Q: How can a small helical binder hold on to a site made largely of charged and polar side chains, with little oily surface to bury? The target is a nucleotide modification associated domain-containing protein.

Target sequence: MSDVPNVFSYKLVRDYGFAPNPFHGICTLGTCKPQIRRSAKVGDIIVGCGSTALKLEGKIIFAMRVSHKLSFQEYWEHEAFQIKRPNLHSSKSMAYGDNIYHRDGEAWIQEDSHHSFVGGGVNHENLLRDTSSDNVLIGEEFVYWGSSAVKLPDHLRHFAGEDLYPPSRNYRSTFTDDFRAEVDTWFKALADQGCRGRPASWR

Starting minibinder: QSPREKGEEFLEKLAKILYDPSASRQQQKGNLEYLGEEAPAGVDDRLVPLELQYEAGEVTDDQIDENMAALRAYVASQ

In silico complex, binder last:
Amino acid sequence: MSDVPNVFSYKLVRDYGFAPNPFHGICTLGTCKPQIRRSAKVGDIIVGCGSTALKLEGKIIFAMRVSHKLSFQEYWEHEAFQIKRPNLHSSKSMAYGDNIYHRDGEAWIQEDSHHSFVGGGVNHENLLRDTSSDNVLIGEEFVYWGSSAVKLPDHLRHFAGEDLYPPSRNYRSTFTDDFRAEVDTWFKALADQGCRGRPASWR
Amino acid sequence: QSPREKGEEFLEKLAKILYDPSASRQQQKGNLEYLGEEAPAGVDDRLVPLELQYEAGEVTDDQIDENMAALRAYVASQ
């Protein structure tokens, strides 16, 4: 019953290495997709698919198993994830860090980042939506292909009446148990590990 | 709910964001990033040119109007 992982699939229209952030040996989802971040449990699989906009239709940008869920404050304070704090004056992998929310008392602090205003300053619309779920997903088991995205296996496009590739940007998570088990089997069998390409939206 | 009705609801929300006279372009960009995640099939790909114009930081009123007209025409055809 609960031993079959949930599967969440969605399309990326942009892939900057921000959400997901695949750098420094661990894949994280600390912004965007607040409903996925709230609903996913440890053991679940998150699959990010390419879009027509990225010229990656029908392809997989990344897949990860959720190994941990942290609050933003836990993510911010955890020594292992301080490397994920953005540095806009460094490499792109540092500039697109996703560890950007923490509290001062009850108030949220948004660090200068891809989700703040250009030149600095709090983007309150992004803050409100990102922090509507106080959950960061951590994926120790992951493959991130980025611009080298691979074609979804044909059998995951047509298994038990389900298609892993979402028809729109809205995410899917209402798969049958048989389909979720098949995705889990596929994920366990992946030969690639870790970050295998650069983000598709980098120039 | 039909594809046309979904598209019309989405475009109503989009217009509220893009034509809010009190919003800056940066505020519009932030709202568009999140609203775009709800874009229905067909609309999602057609929204991309506008999203890229906001990303470049030089989106004009004419570009907004052109994109909205194209989106409305597509949705009306559903």
């Amino acid at each position: 019953m609960s031993d079959v992982p949930n599967v969440f699939s969605y399309k990326l229209v942009r892939d900057y290495g921000f959400a997901p952030n695949p750098f420094h040996g661990i894949c994280t989802l600390g912004t965007c997709k607040p409903q996925i971040r709230r609903s996913a449990k440890v053991g679940d699989i998150i699959v990010g698919c390419g879009s027509t906009a990225l010229k990656l239709e029908g392809k997989i940008i990344f897949a990860m198993r959720v190994s941990h869920k942290l609050s933003f404050q836990e993510y911010w304070e955890h020594e292992a994830f301080q490397i994920k704090r953005p540095n806009l004056h460094s490499s792109k992998s540092m500039a697109y860090g996703d560890n950007i929310y923490h509290r001062d008392g009850e108030a949220w602090i948004q660090e200068d980042s891809h989700h703040s205003f250009v030149g600095g300053g709090v983007n309150h619309e992004n803050l409100l939506r990102d922090t509507s779920s106080d959950n960061v997903l951590i994926g120790e088991e992951f493959v991130y292909w980025g611009s080298s995205a691979v074609k979804l296996p044909d059998h995951l496009r047509h298994f038990a009446g389900e298609d892993l590739y979402p028809p729109s940007r809205n995410y899917r998570s209402t798969f049958t148990d048989d389909f979720r088990a098949e995705v889990d089997t596929w994920f366990k069998a992946l030969a690639d590990q870790g970050c295998r390409g650069r983000p598709a939206s980098w120039r | 709910q039909s594809p046309r009705e979904k598209g019309e609801e989405f475009l109503e929300k989009l217009a509220k964001i893009l034509y809010d006279p009190s919003a800056s372009r940066q505020q519009q960009k932030g709202n568009l990033e999140y609203l775009g995640e709800e874009a229905p099939a067909g609309v999602d790909d057609r929204l991309v040119p506008l999203e890229l114009q906001y990303e470049a930081g030089e989106v004009t009123d004419d570009q907004i109007d052109e994109n909205m007209a194209a989106l409305r025409a597509y949705v009306a055809s559903q």

A: It has to repay the cost of stripping water from those groups by pairing charges, supplying hydrogen bonds and fitting closely. The starting design uses its second and third helices for this. All the structures and outcomes here are computed, not measured.

Q: What happens with Q to V at binder position 26?

A: Q26, in the second helix, rests against target F117 and hydrogen-bonds to the backbone of V118. Valine brings a large predicted loss. No reliable bound arrangement emerges, perhaps because valine is short and cannot make that bond.

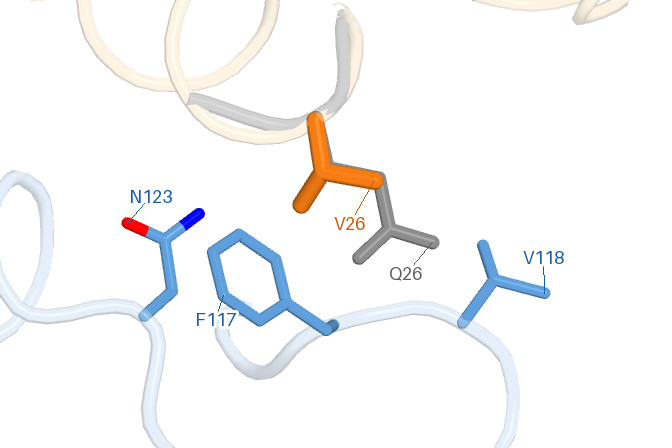
Q to V at position 26, overlaid on the earlier pose, with the old side chain gray, the new one orange and target F117, V118 and N123 blue. Only one of the repeated predictions is pictured each time, with dashes for its possible hydrogen bonds; the discussion ignores those that don't recur across predictions.

Q: And Q to F at position 26?

A: This replaces the same glutamine beside target F117 and is predicted to be very harmful. The binder again cannot be placed with confidence, suggesting that an aromatic ring is no substitute for the slender amide. The starting design remains the current lead.

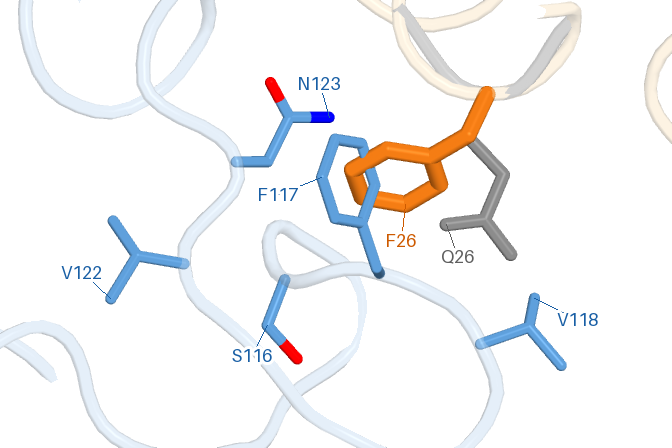
Q to F at position 26, overlaid on the earlier pose near target F117, V118 and N123.

Q: What about N to R at position 31 with Y to W at position 34?

A: Both sit in the second helix. N31 touches target E125, while Y34 lies against target C32 and R129 and hydrogen-bonds to D130. The pair gives a predicted gain and becomes the current lead. R31 still touches E125, and W34 spreads across target C32, P34, N126, R129 and D130, hydrogen-bonding to N126. A broader ring and a positive charge near an acid could both help, but neither can be credited alone.

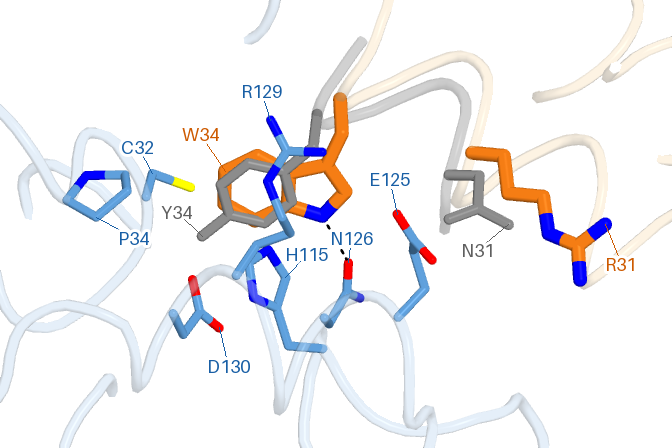
N to R at position 31 and Y to W at position 34, with target C32, P34, E125, N126, R129 and D130.

Q: How does E to A at position 37 fare?

A: E37, further along that helix, forms a salt bridge with target K33. The mutation is predicted to be harmless, with no real gain, so it is not kept. Alanine only grazes target K33, R169 and N170. A new backbone hydrogen bond between binder A39 and target R169 may compensate, or the flexible glutamate's bridge may be worth little.

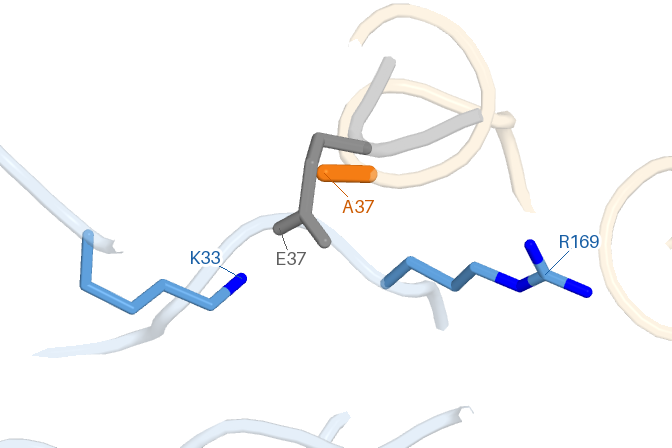
E to A at position 37, with target K33 and R169.

Q: What does G to V at position 30 do?

A: G30, in the second helix, scarcely reaches target E125. Valine is predicted to be helpful and joins the current lead. It settles against target N123 and E125, plausibly filling a gap and stiffening the helix, although binder W34 packs less against target N126 and binder E55 loses a salt bridge to target R14.

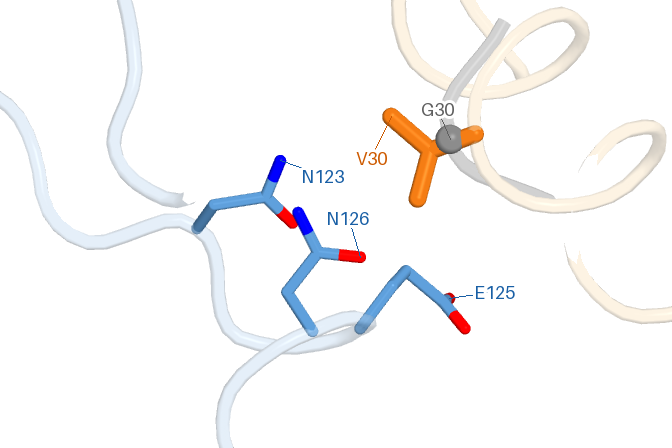
G to V at position 30, with target N123, E125 and N126.

Q: And E to D at position 37?

A: The glutamate still pairs with target K33. Shortening it yields a predicted gain, and aspartate is carried forward. The salt bridge persists, so the contacts alone do not explain the difference. A shorter side chain may give up less freedom when it pairs.

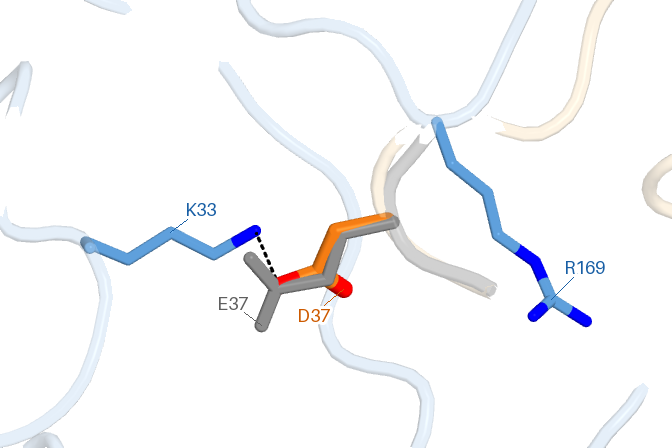
E to D at position 37, with target K33 and R169.

Q: Suppose a candidate combines Q to I at position 26 and D to N at position 44?

A: Q26 leans on target F117. D44, in the third helix, forms a salt bridge with target K11 and meets R169 through packing and a backbone hydrogen bond. The predicted loss is large, and no trustworthy pose remains. Earlier results make position 26 a suspect, but neutralizing D44 may also contribute.

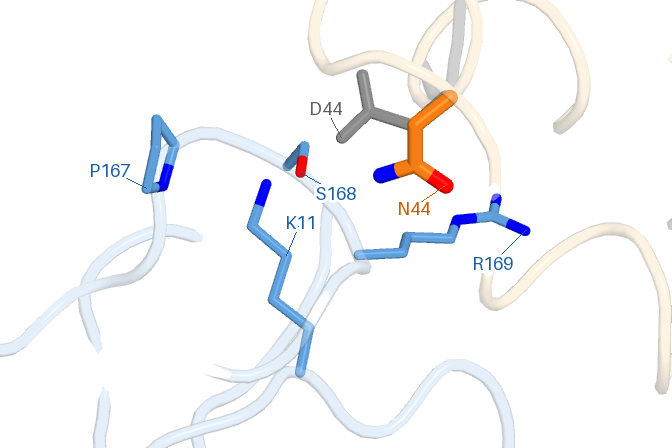
D to N at position 44, overlaid on the earlier pose near target K11, P167, S168 and R169.

Q: What about V to I at position 59?

A: V59 lies in a binder loop and has no consistent contact with the target. The prediction is essentially unchanged, so valine stays. Isoleucine makes no lasting contact either, which probably explains this. Elsewhere, binder D44 gains a hydrogen bond to the backbone of target R169, while binder E55 loses one to target Y16.

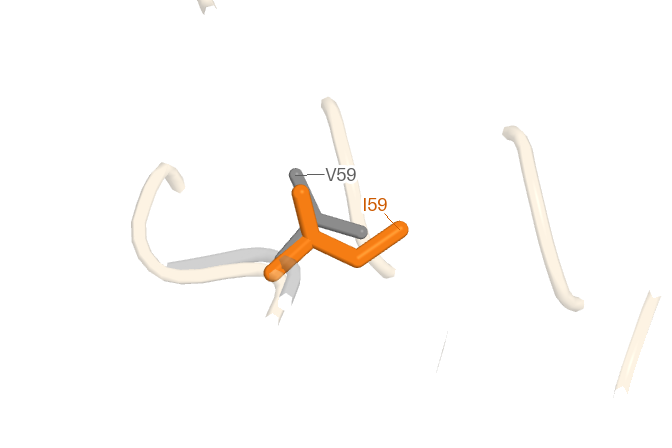
V to I at position 59, with no target residue near enough to draw.

Q: How about D to Q at position 37?

A: D37 holds the salt bridge to target K33. Glutamine is predicted to be very harmful. The bridge disappears, and the residue instead makes a backbone hydrogen bond to target N170, while binder E55 switches from target Y16 to R14. Lost charge is probably only part of the reason, since alanine can replace glutamate harmlessly. The advantage seems specific to a short acid.

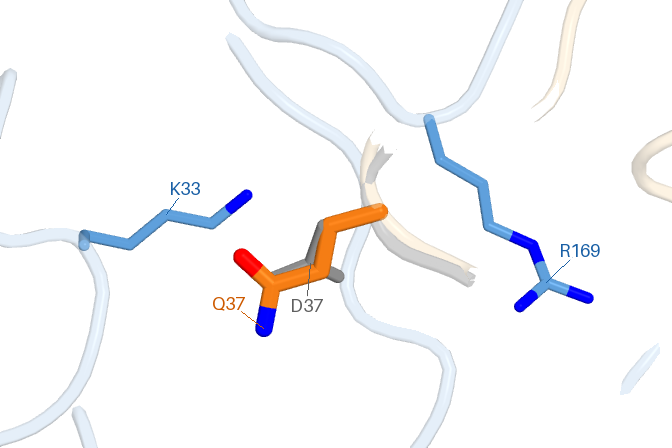
D to Q at position 37, with target K33 and R169.

Q: What comes of R to A at position 31 with E to F at position 55?

A: In the current lead, R31 forms a salt bridge with target E125, and E55, in the third helix, hydrogen-bonds to target Y16. Together the mutations cause a large predicted loss. A31 hardly reaches E125, and F55 lies against target R14. Binder D44 also loses its bridge to target K11, and binder D45 its hydrogen bond to target T52. The missing polar pairings are a likely cause, though the blame cannot be divided.

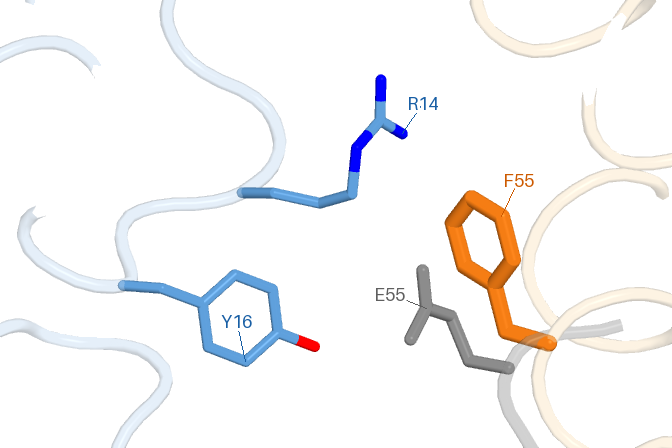
E to F at position 55, with target R14 and Y16.

Q: And V to Q at position 30 with E to S at position 38?

A: V30 sits against target E125, while E38, in the same helix, just brushes target N170. This candidate suffers a large predicted loss. Q30 trades its packing for a hydrogen bond to target N123, and S38 remains marginal. Losing valine's fit may be responsible, but serine could also weaken the helix.

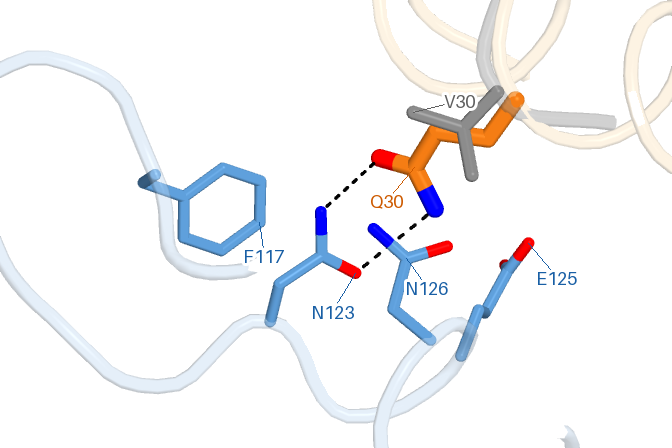
V to Q at position 30, with target F117, N123, E125 and N126.

Q: What does E to I at position 33 change?

A: Binder E33 lies alongside target R14. Isoleucine is predicted to be harmful, although it touches the same arginine. The contacts leave this unexplained, but an acid may simply suit that positive neighbor better.

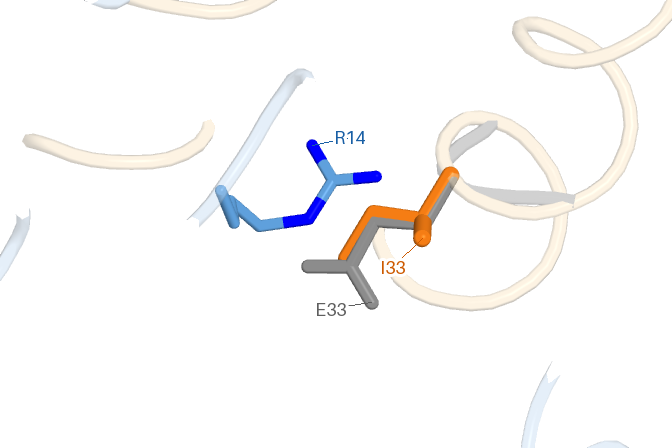
E to I at position 33, with target R14.

Q: How does E to L at position 55 fare?

A: E55 supplies the hydrogen bond to target Y16, and replacing it gives a predicted loss. Leucine only skims that ring and cannot bond to its hydroxyl. New backbone hydrogen bonds from binder D37 and A39 to target N170 and R169 apparently do not make up for it.

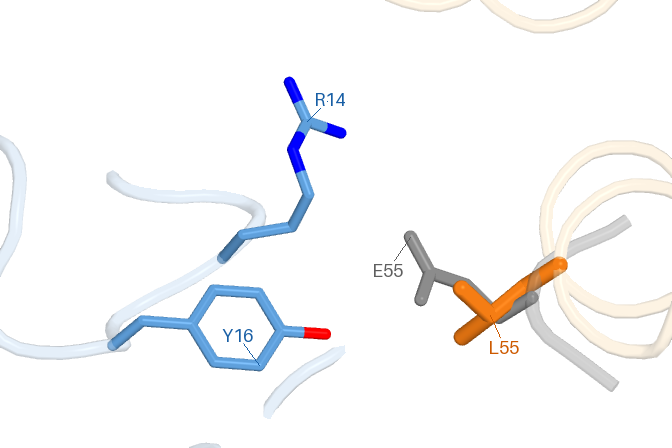
E to L at position 55, with target R14 and Y16.

Q: What about D to Q at position 44?

A: D44 pairs with target K11 and also holds R169. The result is a predicted loss. Glutamine keeps the R169 contacts, touches target S168, and hydrogen-bonds to K11 and the backbone of P167. These neutral contacts seem to be worth less than the salt bridge they replace.

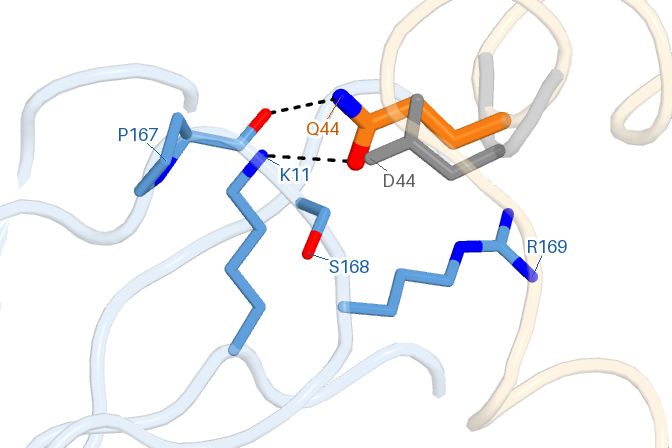
D to Q at position 44, with target K11, P167, S168 and R169.

Q: And G to L at position 36?

A: G36, in the second helix, makes only glancing contact with target R169. Leucine is predicted to be very harmful. It engages R169 no better, while binder D37 gains a backbone bond to target N170 and binder E55 loses its bond to target Y16. The bulk may shift the helices, though the contacts reveal no clear cause.

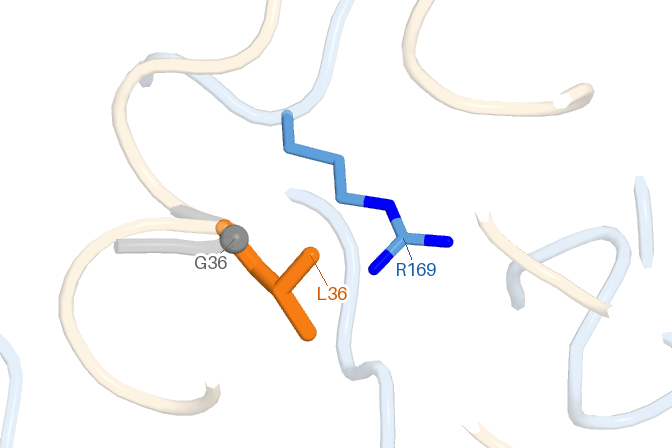
G to L at position 36, with target R169.

Q: What happens with Q to E at position 26 and W to Y at position 34?

A: Q26 rests on target F117, and W34 covers target C32, P34, R129 and D130 while hydrogen-bonding to N126. A large predicted loss follows. E26 scarcely meets F117, and Y34 retains only R129. Both patches lose contact, so either mutation could be responsible.

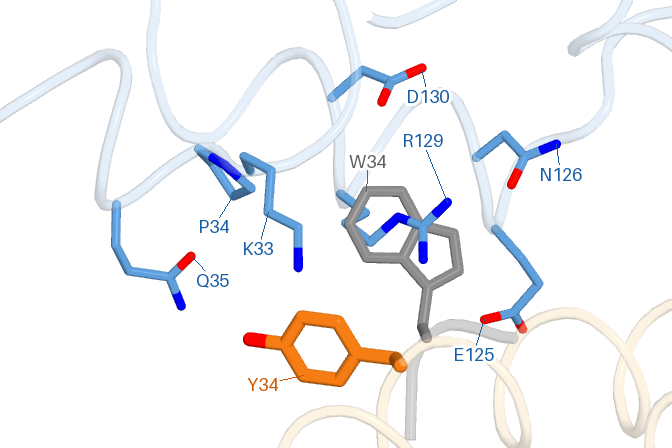
W to Y at position 34, with target P34, N126, R129 and D130.

Q: Which design comes out best overall?

A: The one combining G to V at position 30, N to R at position 31, Y to W at position 34 and E to D at position 37. It shows a large predicted gain over the start, and its interface is modelled with confidence.

Final sequence: QSPREKGEEFLEKLAKILYDPSASRQQQKVRLEWLGDEAPAGVDDRLVPLELQYEAGEVTDDQIDENMAALRAYVASQ

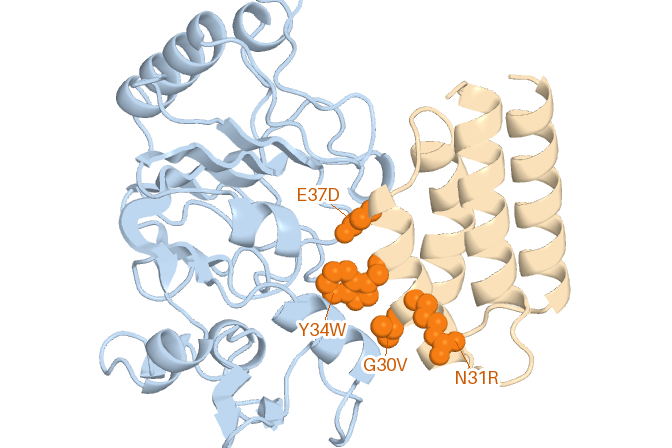
The whole final complex, with the target pale blue, the binder pale orange and side chains that differ from the start as orange spheres.

Q: So what does this target want from a binder?

A: The predictions favor close packing supported by matched charges. On the binder's second helix, that means glutamine at 26 against target F117, valine at 30 and arginine at 31 beside target E125, and tryptophan at 34 across the patch around target C32 and R129. The evidence for 31 and 34 comes only from paired mutations.

They also favor acids facing the target's basic and polar groups: aspartates at 37 and 44 for K33 and K11, and glutamates at 33 and 55 for R14 and Y16. Binder D45, V48 and E51 meet target T52, A53 and R169, respectively, but their preferences are untested. The predictions argue against hydrophobic replacements at 26, 33 and 55, glutamine in place of either of those aspartates, and a bulky side chain at 36.